# Mutating a minibinder against ribonuclease D

One lysine on the target meets an asparagine, a valine and a glutamate of the starting binder, combining a hydrogen bond, nonpolar packing and a salt bridge at a single residue. It belongs to the 3'-5' exonuclease domain of ribonuclease D from Xanthomonas oryzae pv. oryzae.

Target sequence: ITHPSELTDRLQAARPARIGLDTEFIRERTYWPQLALVQMAIGEEILLIDPLIPGMNAALKEWLTATDIVKVMHSASEDLVTFKCACGVLPRPLFDTQIAAALAGVGGGMGYQKLVQEVTGTLLTKGETRSDWMRRPLSPSQLEYAADDVRYLFAIHDELTRRL

Starting minibinder, 81 residues: SQEQRLRMLKFQTENLYAMTKYNVGPTPEEVDEARREYNSLIRQVEQAIKDETDPERKKKLQKLLERVKRLKKEIMELYAQ

Predicted complex (target, then binder):
Amino acid sequence: ITHPSELTDRLQAARPARIGLDTEFIRERTYWPQLALVQMAIGEEILLIDPLIPGMNAALKEWLTATDIVKVMHSASEDLVTFKCACGVLPRPLFDTQIAAALAGVGGGMGYQKLVQEVTGTLLTKGETRSDWMRRPLSPSQLEYAADDVRYLFAIHDELTRRL
Amino acid sequence: SQEQRLRMLKFQTENLYAMTKYNVGPTPEEVDEARREYNSLIRQVEQAIKDETDPERKKKLQKLLERVKRLKKEIMELYAQ
Repeated sequence: ITHPSELTDRLQAARPARIGLDTEFIRERTYWPQLALVQMAIGEEILLIDPLIPGMNAALKEWLTATDIVKVMHSASEDLVTFKCACGVLPRPLFDTQIAAALAGVGGGMGYQKLVQEVTGTLLTKGETRSDWMRRPLSPSQLEYAADDVRYLFAIHDELTRRL
Repeated sequence: SQEQRLRMLKFQTENLYAMTKYNVGPTPEEVDEARREYNSLIRQVEQAIKDETDPERKKKLQKLLERVKRLKKEIMELYAQ
């Protein structure tokens, strides 16, 4: 996704009940994180959204503030700071799968990869441990790891909602 | 079920805390909204205590009420800095 209108058009066309979200950011020599990538799961699609494109954060803000759309995220604390810094808003309403997993009795402080394995049986490899998320173009490896970070959020959301 | 109510109230509490703790640079409107959200959650927990007949769940709900009040104080103090 390289055009803000593409993101806005999807909101108008297929207003979903939920989306999955994750971010990549850089905290190089700054106290505040710099948003470098947003991953958005909608239905069976995964959008990799470039916040460096002018106008993209304004389009993202429309999604983040849509109160009829639940934002499903895993362990969102740093993502929340990043969205507030970049877009001026927080994703609302939020469903944090790490919080829900702890309270549903699956496990406290559980990482995304382990929770995916517990719920779906899928084994994910470790993501990019060191990566320049500000580079353009992003490498195929970066794109695959970024997409994996939201790919299973809906399966997890369904199971945790059932257990809560 | 009343066990589900307790779990949901705990989830709402932790979710609200995360949303308010990580809302850096809150506007005056956001401060007021956060205060109202904590007050609403306190009232919901108080009602759950009033409705509860099981002494063990009532104890857990009372502990949750104390936590929500403590978290509200923490966040309001953070926002005042």

All structures and outcomes here come from computed predictions, not from measurement. Each candidate is made from, and compared with, the best design so far, called the incumbent.

## Gln4→Arg + Asn15→Lys

All told, the Gln4→Arg + Asn15→Lys candidate is predicted to bind more weakly than the starting design. In the binder's first helix, Asn15 hydrogen-bonds to the backbone of target Leu94, which the longer lysine only grazes. The salt bridge from binder Glu37 to target Arg92 also disappears. Position 4 brushes target Leu164 either way, so Lys15 is the likelier cause.

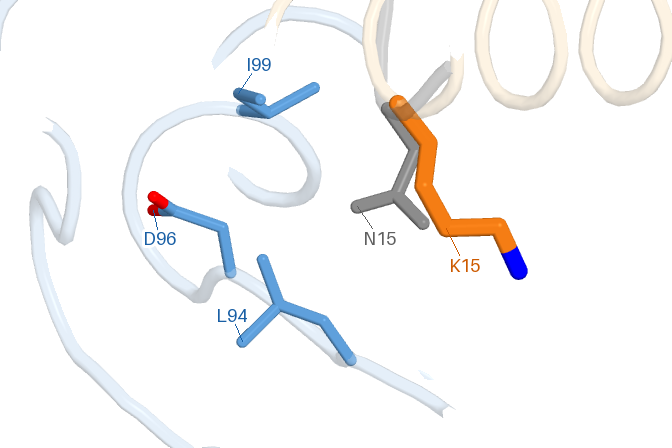
Asn15→Lys, with the old side chain in gray, the new one in orange, and target Leu94, Asp96 and Ile99 in blue. These views use one predicted model apiece and draw its polar contacts as dashes; the text goes by what most predictions agree on, which may be fewer bonds.

## Phe11→Tyr + Asn23→Ile

Computed against the incumbent, Phe11→Tyr + Asn23→Ile is strongly negative for binding. Binder Phe11, in the first helix, lies against target Phe95, Ile99, Ala100 and Leu103. Asn23, in the following loop, hydrogen-bonds to target Lys84 and touches Leu90. An isoleucine side chain cannot make that bond, but the candidate has no reliable pose, so its contacts cannot assign blame.

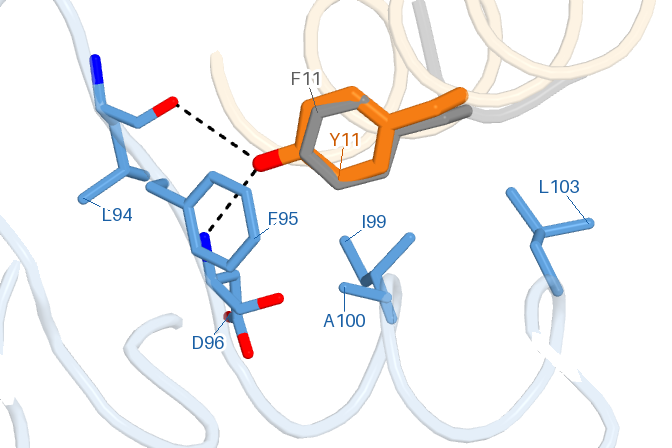
Phe11→Tyr, with target Phe95, Ile99, Ala100 and Leu103.

## Gln4→Asn + Phe11→Tyr

Predicted binding with Gln4→Asn + Phe11→Tyr holds, and the starting design remains the incumbent. Binder Tyr11 keeps the ring's packing and adds a hydrogen bond to the backbone of target Asp96, while Asn4 remains marginal. Binder Arg7 gains contacts, but the Asn15 hydrogen bond and Glu37 salt bridge are lost, perhaps cancelling the gains. Tolerance of tyrosine here points to Ile23 as the previous candidate's problem.

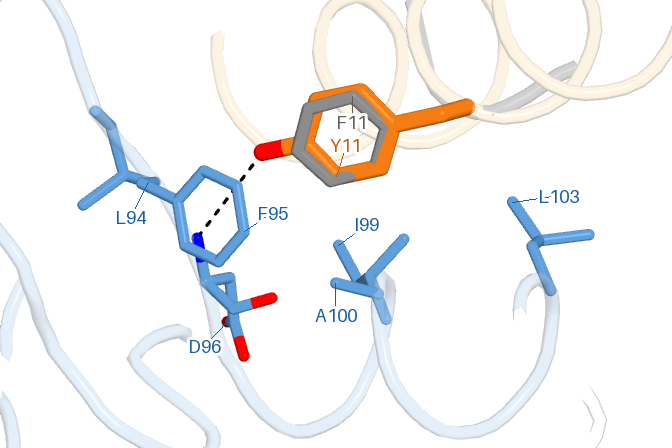
Phe11→Tyr, with target Phe95, Asp96, Ile99 and Leu103.

## Phe11→Tyr + Asn15→Tyr

Once Phe11→Tyr + Asn15→Tyr is made, the binder is expected to grip more loosely than the incumbent. Binder Tyr15 rests against target Leu94 without the backbone hydrogen bond, and Tyr11 loses the contact with target Phe95. A bulky ring seems a poor replacement for the amide at position 15, although neither mutation is isolated.

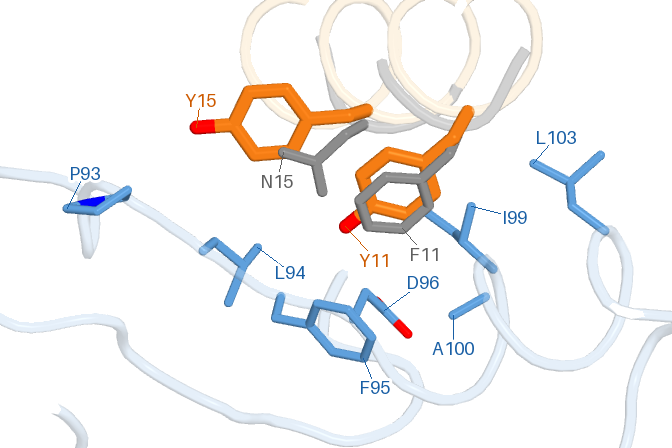
Phe11→Tyr + Asn15→Tyr, with target Leu94, Phe95, Ile99 and Leu103.

## Ala18→Leu + Asn39→Asp

The Ala18→Leu + Asn39→Asp candidate is weighed against the incumbent, and its predicted binding is judged better. Binder Ala18, in the first helix, scarcely reaches target Leu80 and Ile99. Leucine packs against both, as well as target Ser77 and Asp96, and binder Met8 gains contact with target Leu164.

Asp39, in the binder's second helix, has no stable target contact. The gain therefore plausibly comes from leucine filling space that a methyl group leaves empty. Both mutations are carried forward.

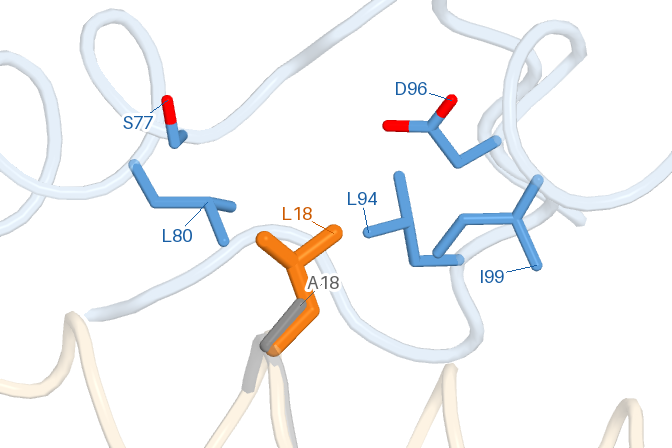
Ala18→Leu, with target Ser77, Leu80, Asp96 and Ile99.

## Phe11→Tyr + Gly25→Asp + Glu33→Arg

Computationally, the binder carrying Phe11→Tyr + Gly25→Asp + Glu33→Arg binds favorably compared with the incumbent. Its Tyr11 trades contact with target Phe95 for a hydrogen bond to the Asp96 backbone. In the binder's loop, Asp25 bonds through its own backbone to target Lys84.

Arg33, in the second helix, lies against target Arg92, a contact that glutamate does not make. Arginines can stack despite their like charges, but this pairing is not necessarily helpful. All three mutations are carried forward, with the credit unresolved.

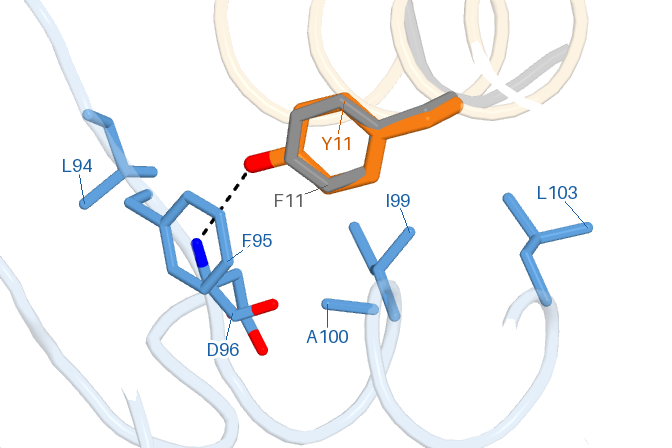
Phe11→Tyr, with target Asp96, Ile99, Ala100 and Leu103.

## Arg7→Leu + Val24→Asp

All told, the Arg7→Leu + Val24→Asp candidate binds more weakly in the prediction. Binder position 7, in the first helix, stays peripheral. In the loop, Val24 nestles against target Trp32, Val81 and Lys84, whereas aspartate keeps only the Trp32 contact and the backbone hydrogen bond to Lys84. No salt bridge forms with that lysine, suggesting that nonpolar packing matters more here than opposite charge.

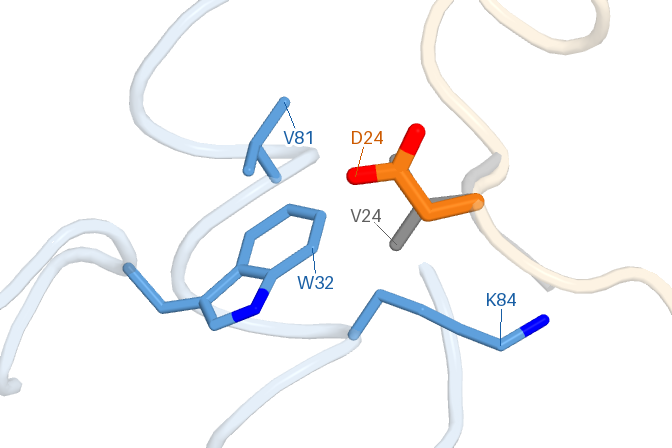
Val24→Asp, with target Trp32, Val81 and Lys84.

## Glu14→Lys + Asn23→Tyr

The computed outcome of Glu14→Lys + Asn23→Tyr is strongly negative for binding. Binder Lys14, in the first helix, keeps contact with target Ile99 and adds Leu103. Tyr23 still touches target Leu90 but hydrogen-bonds to Arg92 instead of Lys84, while binder Leu18, Tyr22 and Val24 each lose some packing. Together with the Ile23 result, this suggests that the loop depends on a small amide directed at target Lys84.

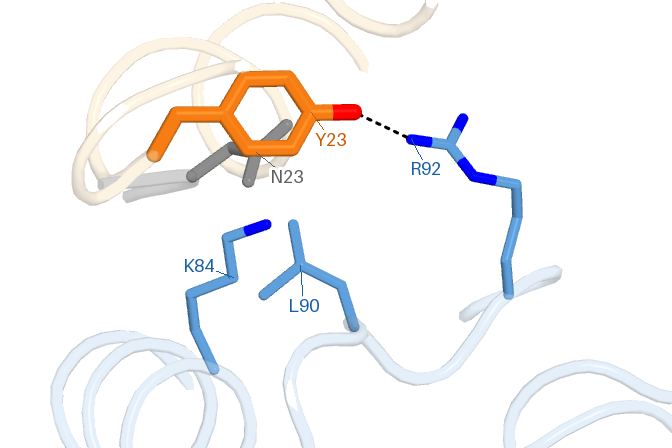
Asn23→Tyr, with target Lys84, Leu90 and Arg92.

## Tyr11→Phe + Arg33→Met + Arg67→Glu

Modelled binding with Tyr11→Phe + Arg33→Met + Arg67→Glu worsens. Binder Phe11 recovers target Phe95 but gives up the bond to Asp96, and Met33 only skims target Arg92. Position 67, in the binder's third helix, has no lasting target contact either way. The losses at positions 11 and 33 could each contribute.

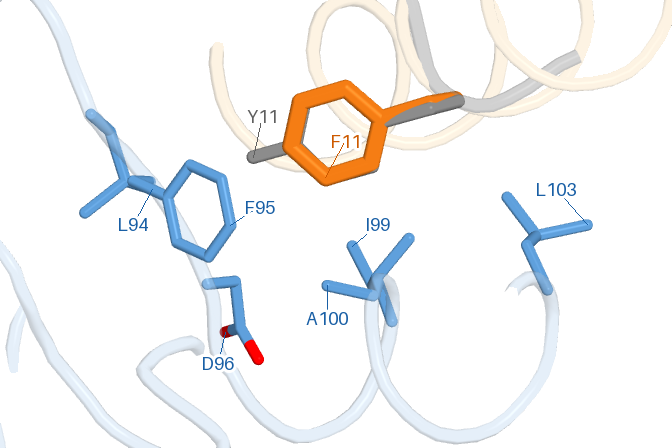
Tyr11→Phe, with target Phe95, Asp96 and Ile99.

## Tyr11→Phe + Arg33→Glu

With Tyr11→Phe + Arg33→Glu in place, the binder is predicted to grip more loosely than the incumbent. The bond to target Asp96 goes again. Binder Glu33 finds no steady partner despite a charge complementary to target Arg92, and binder Glu37 loses its salt bridge to that arginine. Removing a like-charge pair thus guarantees no gain, though the two mutations' effects cannot be separated.

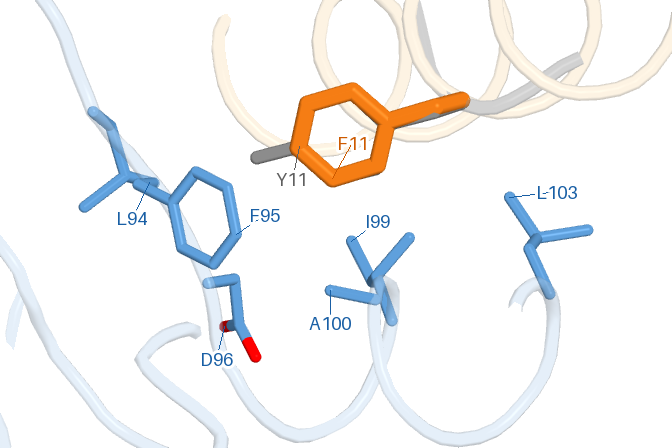
Tyr11→Phe, with target Phe95, Asp96, Ala100 and Leu103.

## Lys10→Leu + Tyr22→Leu

Set against the incumbent, the Lys10→Leu + Tyr22→Leu candidate is judged far worse in predicted binding. Both first-helix positions keep their target partners: Leu103 for position 10, and Ser77, Leu80 and Val81 for position 22. Those contacts do not explain so large a drop. Binder Glu14, Leu18 and Val24 all lose packing, however, so the tyrosine ring may help seat its neighbors. An effect of Leu10 cannot be excluded.

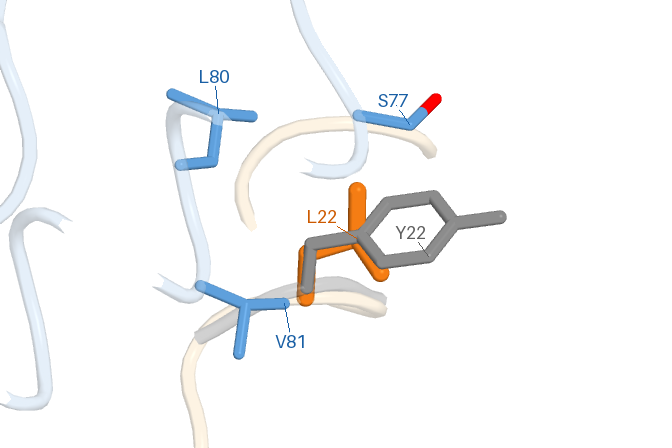
Tyr22→Leu, with target Ser77, Leu80 and Val81.

## Asn15→Leu + Glu30→Asp

Computationally, Asn15→Leu + Glu30→Asp compares very unfavorably with the incumbent. In the incumbent, Asn15 only brushes target Leu94, Asp96 and Ile99, while Glu30 of the second helix forms a salt bridge with target Lys84. The candidate adopts a different pose in which neither new residue holds a contact. Aspartate may be too short for the bridge, and leucine may be ill suited to facing polar backbone.

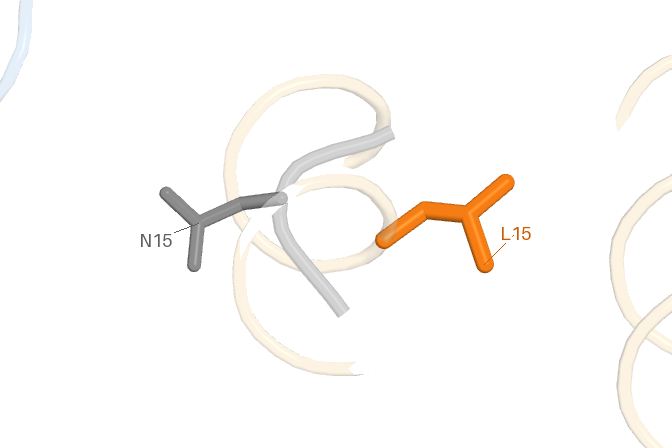
Asn15→Leu, with the old binder laid onto the new pose and no target residue near enough to draw.

## Met8→Leu + Asp25→Gly

All told, the Met8→Leu + Asp25→Gly candidate is predicted to bind about as well as the incumbent, which stays. In the first helix, Leu8 makes only light contact with target Leu164, where methionine packs. Gly25 loses its backbone bond to target Lys84. Both interactions appear dispensable.

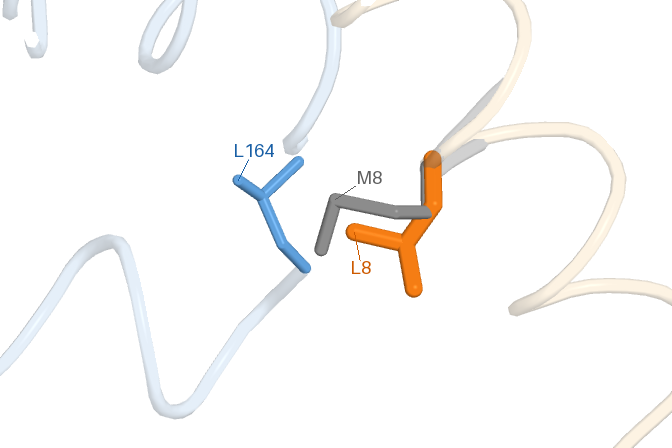
Met8→Leu, with target Leu164.

## Leu18→Val + Val24→Glu

Computed against the incumbent, Leu18→Val + Val24→Glu is negative for binding. The shorter Val18 retains target Ile99 but loses Ser77, Leu80 and Asp96. Binder Glu24, like aspartate before it, gives up packing against target Val81 and Lys84. Both mutations thin the interface, and either could account for the decline.

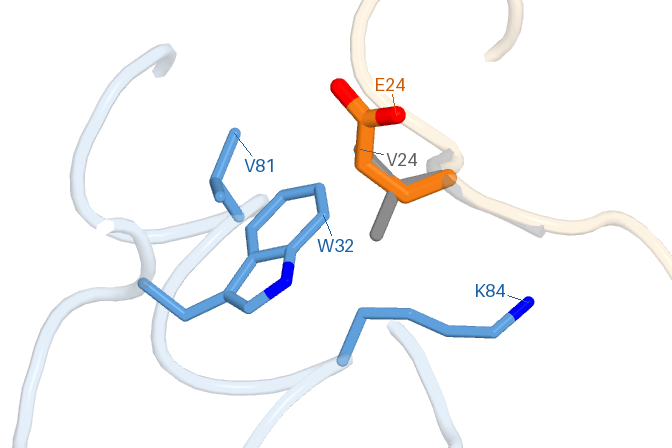
Val24→Glu, with target Trp32, Val81 and Lys84.

## Tyr11→Phe + Asn15→Gln

Predicted binding with Tyr11→Phe + Asn15→Gln improves. One methylene longer than asparagine, binder Gln15 hydrogen-bonds to the backbone of target Leu94 and Asp96 and lies against Phe95. Binder Phe11 surrenders its bond to target Asp96 but adds packing with Phe95 and Leu164.

Earlier candidates that restore Phe11 fare worse, so glutamine is the likelier source of the gain, perhaps by taking over the tyrosine's polar role. Both mutations are kept.

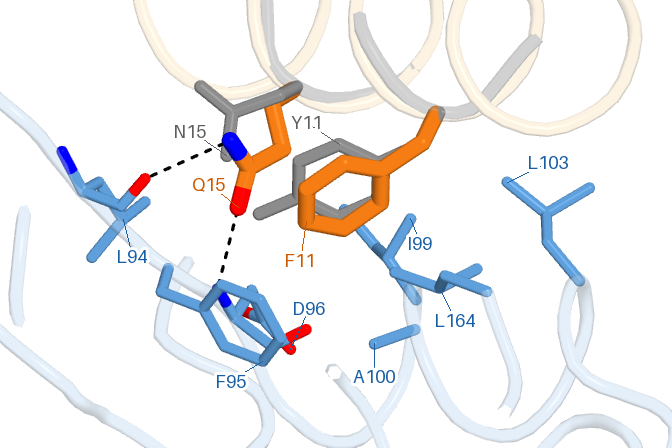
Tyr11→Phe + Asn15→Gln, with target Leu94, Phe95, Asp96 and Leu164.

## Asn15→Gln + Ala18→Leu + Gly25→Asp + Glu33→Arg + Asn39→Asp

These five net mutations define the best design overall. Its interface is modelled with confidence, and its predicted binding is far better than that of the starting design.

Final sequence: SQEQRLRMLKFQTEQLYLMTKYNVDPTPEEVDRARREYDSLIRQVEQAIKDETDPERKKKLQKLLERVKRLKKEIMELYAQ

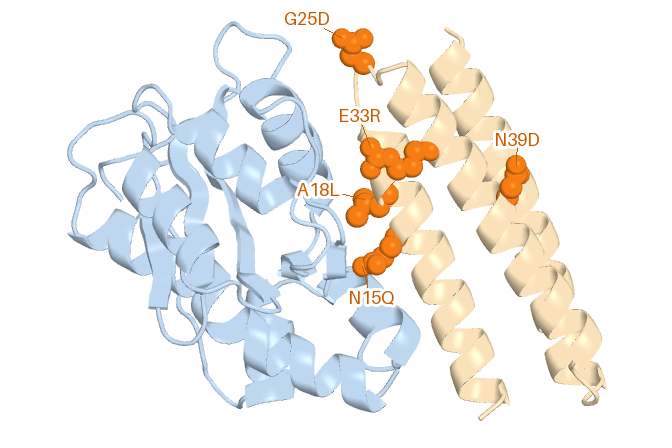
The whole final complex, with the target in pale blue, the binder in pale orange, and side chains that differ from the start as orange spheres.

The predictions favor a first helix with a well-filled, largely nonpolar face. Binder position 11 suits an aromatic ring against target Ile99, Ala100 and Leu103, while binder Leu18, Tyr22 and the untested Met19 gather around target Leu80. Within this face, position 15 favors an amide long enough to reach the target backbone at Leu94 and Asp96.

Around target Lys84, the preferred binder residues are a small amide at 23, a nonpolar valine at 24 and a glutamate at 30. Positions 8 and 25 appear more forgiving, and the value of Arg33 remains uncertain.

Because every mutation has a companion, the cautions are inferences. The predictions disfavor lysine, tyrosine or leucine at 15, smaller side chains at 18 or 22, bulky replacements at 23, acids at 24 and a shortened acid at 30.